# Side-chain preferences of a nanobody against a thioesterase domain

The target was a thioesterase domain-containing protein: MNQSTLIADPARSMLAADRSLEGLGIQVLRASEGRATAVLTVTPEMANGHGIAHGGLVFALADTAFAMAANTFGTGIATAEASISYISPARIAEELVASAEVTFHEGRRMIVDVRVRAGERTVAIYRGTGRALRAAD

The starting binder was a nanobody (VHH): EVQLVESGGGLVQPGGSLTLSCAASGFDFKKKVMAWYRQAPGKKRELVAGIFRSSSRFYMDSVKGRFTISRDNAKNSVYLQMNSLRAEDTAVYYCATSLRTGGRWQMVWGQGTLVTVSS

Modelled complex:
């Protein structure tokens, strides 16, 4: 059972300990083999005065998918750099899917690409660089 | 007591159709994004489609236009309508979601239902 299933053990441990996801309403649906899928529904509390989700919340969703994908290879992967391009606005009631894929992994470094979509429309493109940390303690 | 029970699998010819069902209990079903996954022989389990509480849907590219996910919140059920089936769709199909239990997230799975697409 296990397995190398939809959420690999290191990512599952990180996900289980991450209390921030509960407050943001992010649900992780996959984290294995360098890939992750996370989802979020935009609520009024997330939006600015124009009904558009704050970019920081879209970033948080993408960053969650990045972190889950990166940690499928080992616990303790930290974000070294991240960038996001906001392609189109995310509006209240829109339902966002972030799909992450590790596209480079050598030594302690990895690069993860994330695409955030509302339906077929691209909301954001994110690239993060992760770096392995030593075990906690 | 969290349970997910899939049904509706079977043997079907290429180009045929099947509808899978998943009955859920033991959690607040209508608040969760629900999803279908599949596992082909010798392969790892993969996400196929998901559906939000509002009934908005998303699909992996290989099934777009052929599969339709739906839900009935009154019946705590999720469905997968599979049309234009191909041999490569042969797999055990699972209904699942992620839940936070005791401060921990975990995936909850059904037992799966087998779909075989063969001449």
């Amino acid at each position: 059972m296990n397995q190398s299933t939809l959420i690999a053990d290191p990512a599952r441990s990180m996900l289980a300990a991450d209390r921030s996801l509960e407050g943001l309403g992010i649900q992780v649906l996959r984290a294995s083999e360098g890939r992750a899928t996370a989802v979020l529904t935009v609520t009024p509390e997330m939006a600015n005065g124009h009904g558009i989700a704050h970019g920081g919340l879209v970033f948080a969703l993408a960053d969650t998918a990045f972190a889950m994908a990166a940690n499928t290879f080992g616990t303790g992967i930290a974000t070294a750099e991240a960038s996001i391009s906001y392609i189109s606005p995310a509006r209240i009631a829109e339902e966002l899917v972030a799909s992450a894929e590790v596209t480079f992994h050598e030594g302690r470094r990895m690069i993860v690409d994330v695409r955030v979509r509302a339906g077929e429309r691209t909301v954001a493109i994110y690239r993060g660089t992760g770096r392995a940390l030593r075990a906690a303690d | 007591e969290v349970q997910l029970v899939e049904s509706g699998g079977g043997l079907v010819q290429p180009g045929g159709s099947l509808t899978l069902s998943c009955a859920a209990s033991g959690f607040d079903f209508k608040k969760k994004v629900m999803a279908w996954y599949r596992q082909a022989p010798g392969k790892k389990r993969e996400l196929v489609a998901g559906i939000f509480r509002s009934s908005s849907r998303f699909y992996m590219d290989s099934v777009k236009g052929r599969f339709t996910i739906s839900r009935d919140n009154a019946k705590n059920s999720v469905y997968l309508q599979m049309n234009s089936l191909r041999a490569e769709d042969t797999a055990v199909y699972y209904c699942a979601t992620s839940l936070r239990t005791g401060g921990r997230w975990q995936m909850v799975w059904g037992q799966g239902t087998l779909v075989t697409v063969s001449s």

The site spanned the target's strands, where the nonpolar L29, V39 and V97 lay alongside Q27 and E95, and a neighbouring stretch of helix and loop from L15 to E22. Residues are numbered sequentially along each chain, not by an antibody scheme. All structures and outcomes came from comparing computed models, and none was measured.

## CDR2 and CDR3 across the strands and helices

One would expect the F58→H variant to bind the target more weakly than the starting design. In CDR2, F58 had rested on target L29, V39 and V97, whereas the histidine variant could not be placed reliably. A smaller, more polar ring presumably suited this hydrophobic patch less well, and F58 was retained.

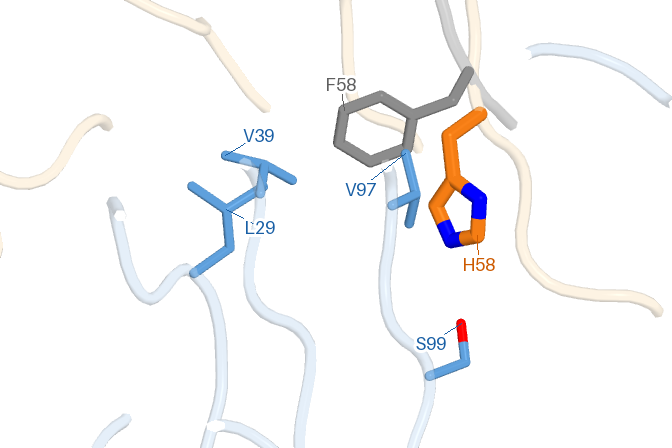
F58→H beside target L29, V39, V97 and S99, with the old side chain in gray, the new one in orange and target residues in blue. Dashes in these pictures mark polar contacts in a single prediction; the description keeps to bonds found in a majority of the models.

R104→V, in CDR3, yielded a binder predicted to grip about as firmly as the starting design. Arginine had only grazed target A16, and valine settled against it. Binder S98 and R100 gained hydrogen bonds to target Q27 and the D18 backbone, respectively, while binder V33 lost its packing against target Q27. These changes brought no evident net benefit, and the swap was dropped.

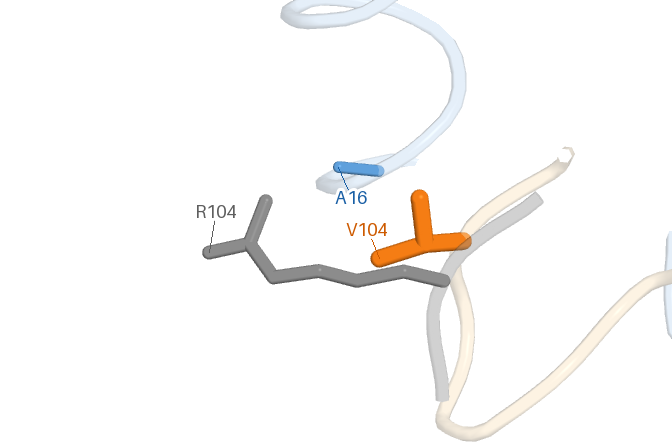
R104→V beside target A16.

With V33→G, S56→R, F58→W and R100→Y together, predicted engagement with the target faded. Binder V33 and F58 had covered the strands, S56 had hydrogen-bonded to target E95, and R100 had formed a salt bridge with target E22. No dependable arrangement emerged for the variant, so the decline could not be traced to any one swap. None was kept.

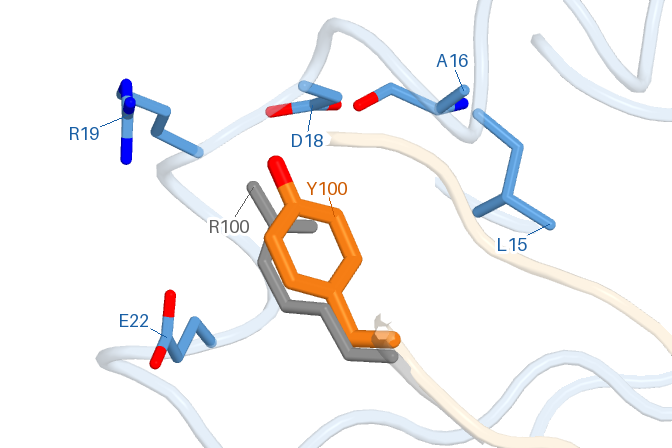
R100→Y, with the variant laid onto the earlier design's pose, near target L15, A16, D18, R19 and E22.

The F58→Y variant was expected to bind more weakly than the starting design. Tyrosine adds only a hydroxyl, yet the position of the binder became uncertain. As with histidine, a plausible cause was the cost of burying a polar group against target L29, V39 and V97. Phenylalanine again stayed.

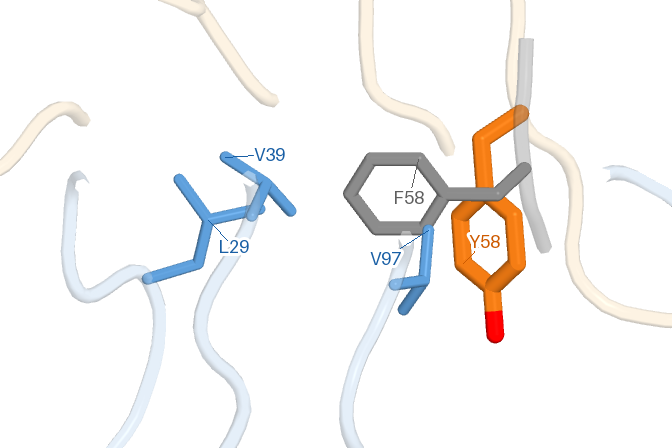
F58→Y beside target L29, V39 and V97.

M107→F gave a binder modelled to grip more firmly, and it became the best design so far. This CDR3 methionine had brushed target L6, I7, V28 and L29, whereas phenylalanine sat squarely against L29. Elsewhere in the loop, W105 gained contact with target L21 and E22, and R100 hydrogen-bonded to the backbone of target D18. The rigid ring may have helped seat the loop as a whole.

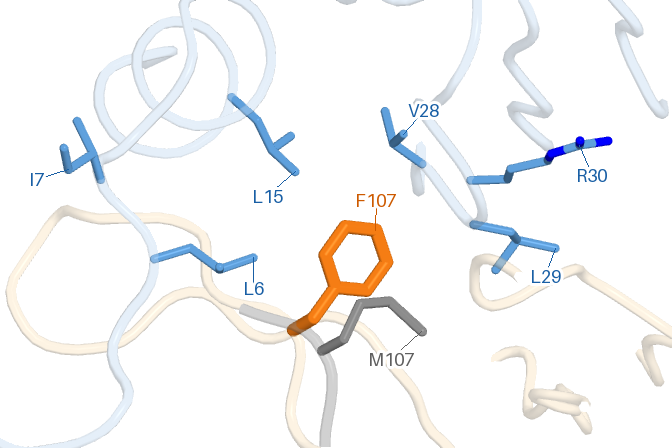
M107→F among target L6, I7, L15, V28, L29 and R30.

On this new background, R104→I likely weakened engagement in the models. Both side chains lay against target A16, but binder R100 lost its hydrogen bond to the target D18 backbone. That loss may have contributed, although gaining the same bond had not lifted the valine variant. Arginine was kept.

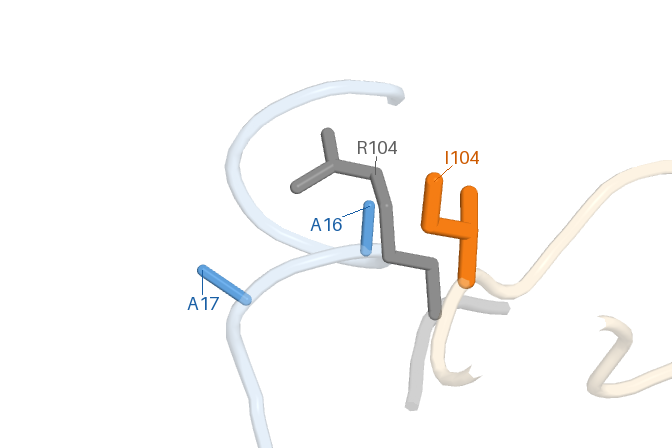
R104→I beside target A16 and A17.

One would expect the F52→R variant to bind far more weakly than the best design so far. The CDR2 phenylalanine had lain across target V39, E95 and V97, and with arginine no trustworthy complex was obtained. Although arginine could in principle pair with the glutamate, its charge was probably ill suited to the adjacent valines. The swap was discarded.

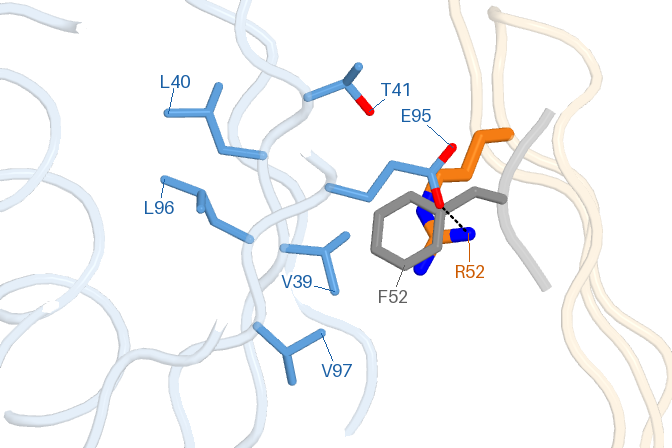
F52→R near target V39, L40, T41, E95, L96 and V97.

## CDR3 between the helical stretch and the adjoining strand

W105→Q yielded a binder predicted to hold the target more firmly, and it was carried forward. Tryptophan had contacted target L15, L21 and E22, with a main-chain hydrogen bond to A16. Glutamine instead lay against target Q27 and hydrogen-bonded to the V28 backbone, while binder R100 gained a bond to the backbone of target I26. An amide is well suited to exposed backbone groups on a strand, which may have outweighed the loss of binder V33's contacts with target Q27, L29 and V39.

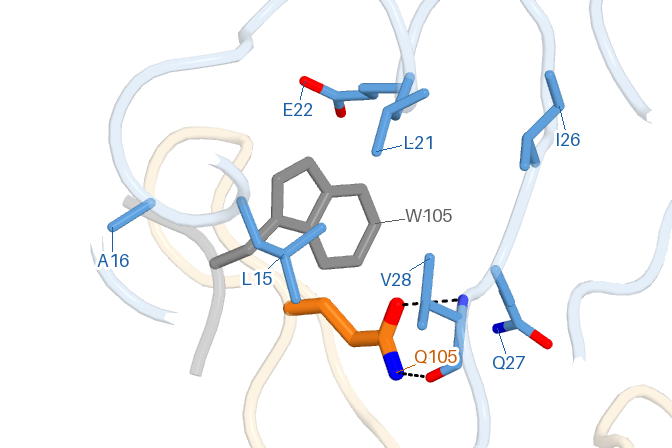
W105→Q among target L15, A16, L21, E22, I26, Q27 and V28.

With R100→F, predicted engagement intensified greatly, giving a new best design so far. By this stage the arginine no longer formed its original salt bridge, but leaned on target L21 and E22 and bonded to the I26 backbone. Phenylalanine kept the packing and gave up the bond. Its ring probably covered the leucine and the aliphatic part of the glutamate without the cost of desolvating a charge. Binder Q105 also gained packing against target V28, and binder R104 came against target R19 despite their like charges.

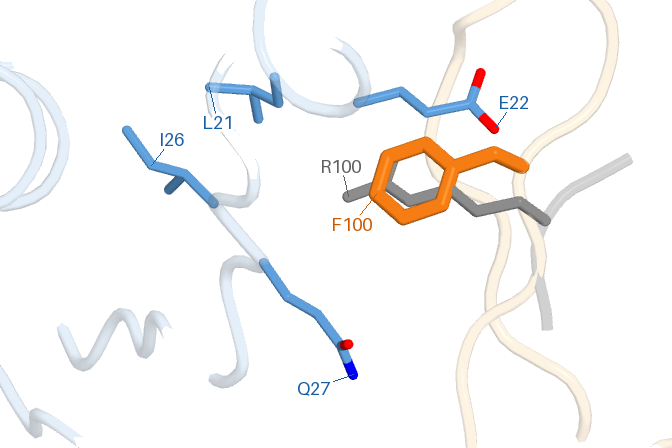
R100→F beside target L21, E22, I26 and Q27.

## The CDR2 turn and the middle of CDR3

The S54→L variant was expected to bind about as tightly as the best design so far. In CDR2, leucine exchanged serine's side-chain hydrogen bond to target E95 for packing against A93 and E95, preserving the backbone bond. Binder S56 picked up hydrogen bonds to that glutamate, perhaps in compensation, while binder Q105 lost contact with target L15. The design kept S54 at this point.

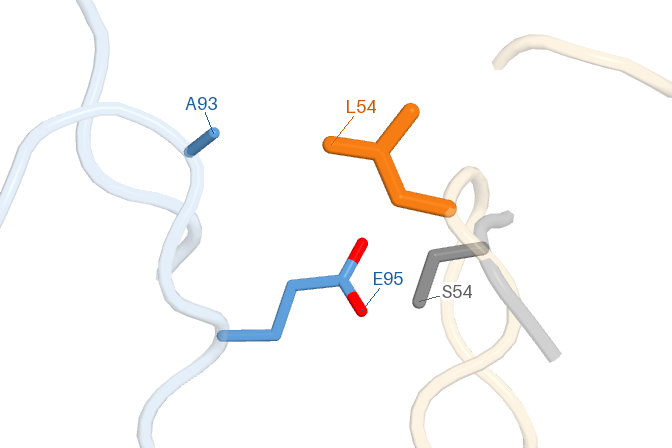
S54→L beside target A93 and E95.

T101→I produced a binder whose modelled grip was essentially unchanged. Neither side chain at this CDR3 position made lasting contact with the target, so the added hydrophobic surface apparently had nothing to cover. Threonine remained.

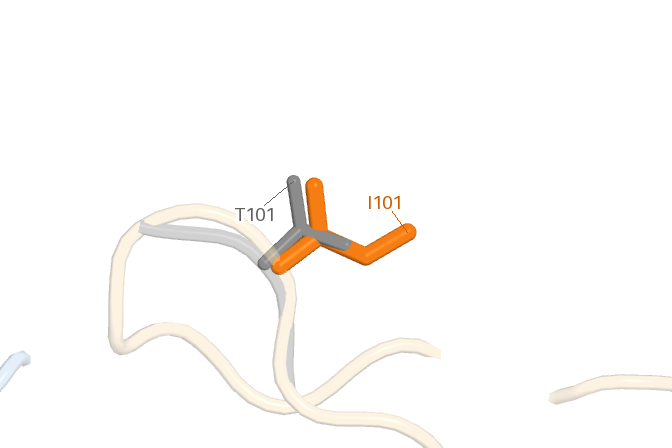
T101→I, with no target residue close enough to be drawn.

When V33→T, F52→Y, S98→N and R104→N were combined, computed engagement fell sharply. Binder V33 had skimmed target Q27 and V39, and binder F52 had covered target V39, E95 and V97. In CDR3, S98 had met target Q27, and R104 had met target A16 and R19. The variant could not be positioned with any assurance. Added polarity near the target's valines was one possible cause, but no swap was isolated, and all were dropped.

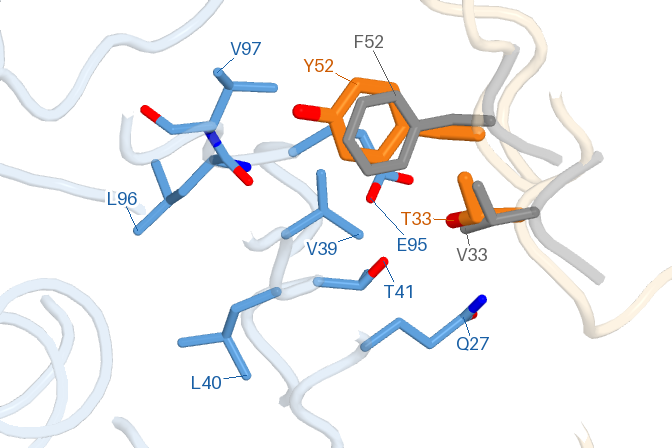
F52→Y and V33→T near target Q27, V39, L40, T41, E95, L96 and V97.

Tried again with F100 and Q105 in place, R104→I was expected to bind about as tightly as the best design so far. Isoleucine removed the like-charge pairing with target R19 and extended its contacts along A16, A17, D18 and R19, while binder W109 reached target M1. The extra contacts brought no clear gain, and the swap was not adopted here. Its earlier penalty may have disappeared because there was no longer an R100 hydrogen bond for the binder to lose.

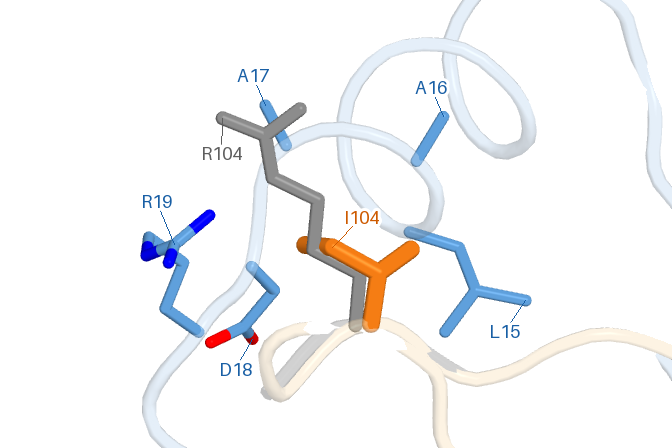
R104→I alongside target L15, A16, A17, D18 and R19.

R104→W yielded a binder predicted to grip less firmly, and it was set aside. Tryptophan also removed the charge beside target R19, and it lay against A16, A17 and R19. These contacts did not explain the decline, though the bulky ring may have been harder to accommodate.

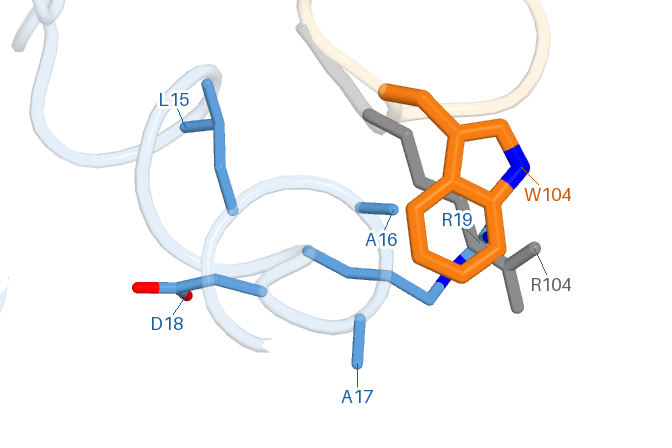
R104→W alongside target L15, A16, A17, D18 and R19.

The R53→P variant's predicted engagement remained steady. Both arginine and proline made only glancing contact with target E95, suggesting that this CDR2 side chain contributed little. The neighbouring binder S54 lost its backbone hydrogen bond to that glutamate at no apparent cost. Arginine stayed.

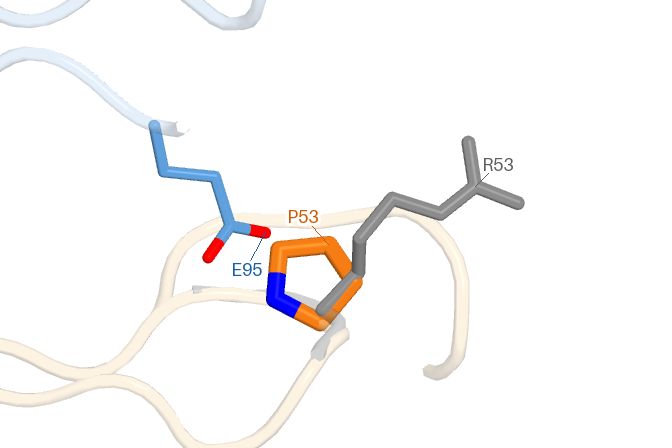
R53→P beside target E95.

One would likewise expect R104→V, repeated on this background, to bind about as tightly as the best design so far. Valine preserved the contacts with target A16 and R19 without the positive charge, which suggested that any repulsion there had been minor. It was not taken forward.

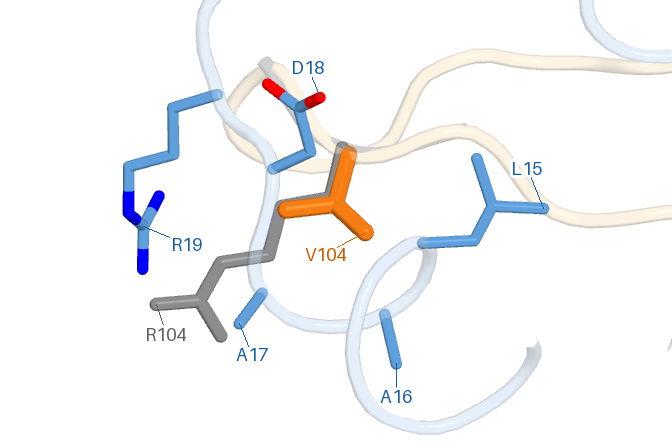
R104→V alongside target L15, A16, A17, D18 and R19.

Together, F52→L, S54→L, S56→T and R104→I gave a binder modelled to grip more firmly, and all four entered the best design so far. Binder L52 remained against target V39 and E95 but released V97, while binder L54 traded a side-chain hydrogen bond for packing against target T41, A93 and E95. Where binder S56 had scarcely reached target E95, threonine lay against it and bonded through both side chain and backbone. Binder I104 spread along target A16 to R19. In addition, binder V33 regained contact with target Q27 and L29, and binder R53 formed a backbone bond to target E95.

Since S54→L and R104→I had each been neutral on this background, the gain might have come from the other swaps or from their combination. A closer fit of CDR2 around the glutamate was a reasonable interpretation.

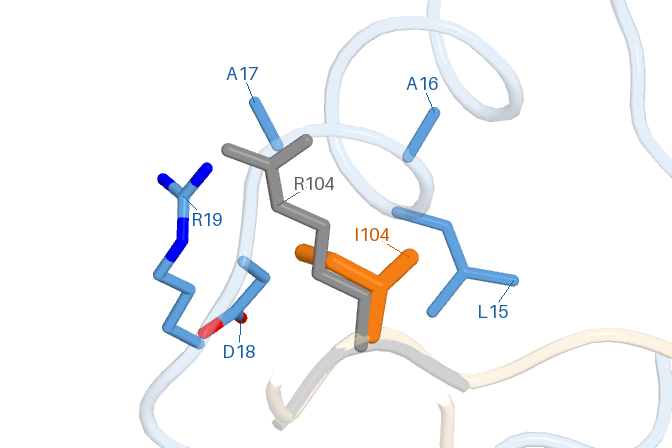
R104→I alongside target L15, A16, A17, D18 and R19.

With R53→L, engagement was predicted to hold steady. Leucine made the same backbone hydrogen bond to target E95 as arginine, consistent with the indifference to side chain seen with proline. R53 was retained.

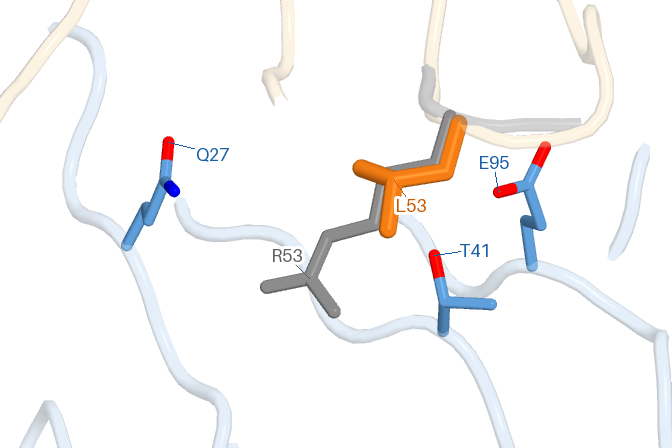
R53→L near target Q27, T41 and E95.

## The interface as a whole

The best design overall carried F52→L, S54→L, S56→T, R100→F, R104→I, W105→Q and M107→F. Its complex was modelled with confidence, and it was predicted to bind far better than the starting nanobody.

Its sequence was: EVQLVESGGGLVQPGGSLTLSCAASGFDFKKKVMAWYRQAPGKKRELVAGILRLSTRFYMDSVKGRFTISRDNAKNSVYLQMNSLRAEDTAVYYCATSLFTGGIQQFVWGQGTLVTVSS

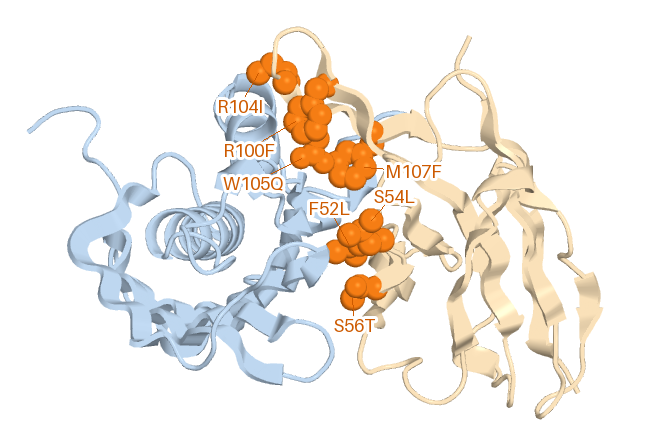
The whole final complex, with the target in pale blue, the binder in pale orange and the side chains that differ from the start as orange spheres.

The predictions favored nonpolar cover for the target's strands. Binder position 58 preferred phenylalanine to histidine or tyrosine over target L29, V39 and V97, and binder position 52 accommodated phenylalanine or, in combination, leucine. Around target E95, the favored CDR2 offered backbone hydrogen bonds together with L54 and T56, whose benefit was seen only as part of a group. The framework added contacts that were never varied, including binder Y37 with target L6 and L29, and a salt bridge from binder K64 to target E120.

In CDR3, the predictions favored phenylalanine at 100 against target L21 and E22, the largest gain from a single swap. They also favored glutamine at binder 105, bonding to the target V28 backbone, and phenylalanine at binder 107 against target L29. Binder positions 53 and 101 tolerated the swaps tried, and 104 accepted arginine, valine or, depending on background, isoleucine. The choices to avoid in the binder were polar rings at 58, arginine at 52 and tryptophan at 104.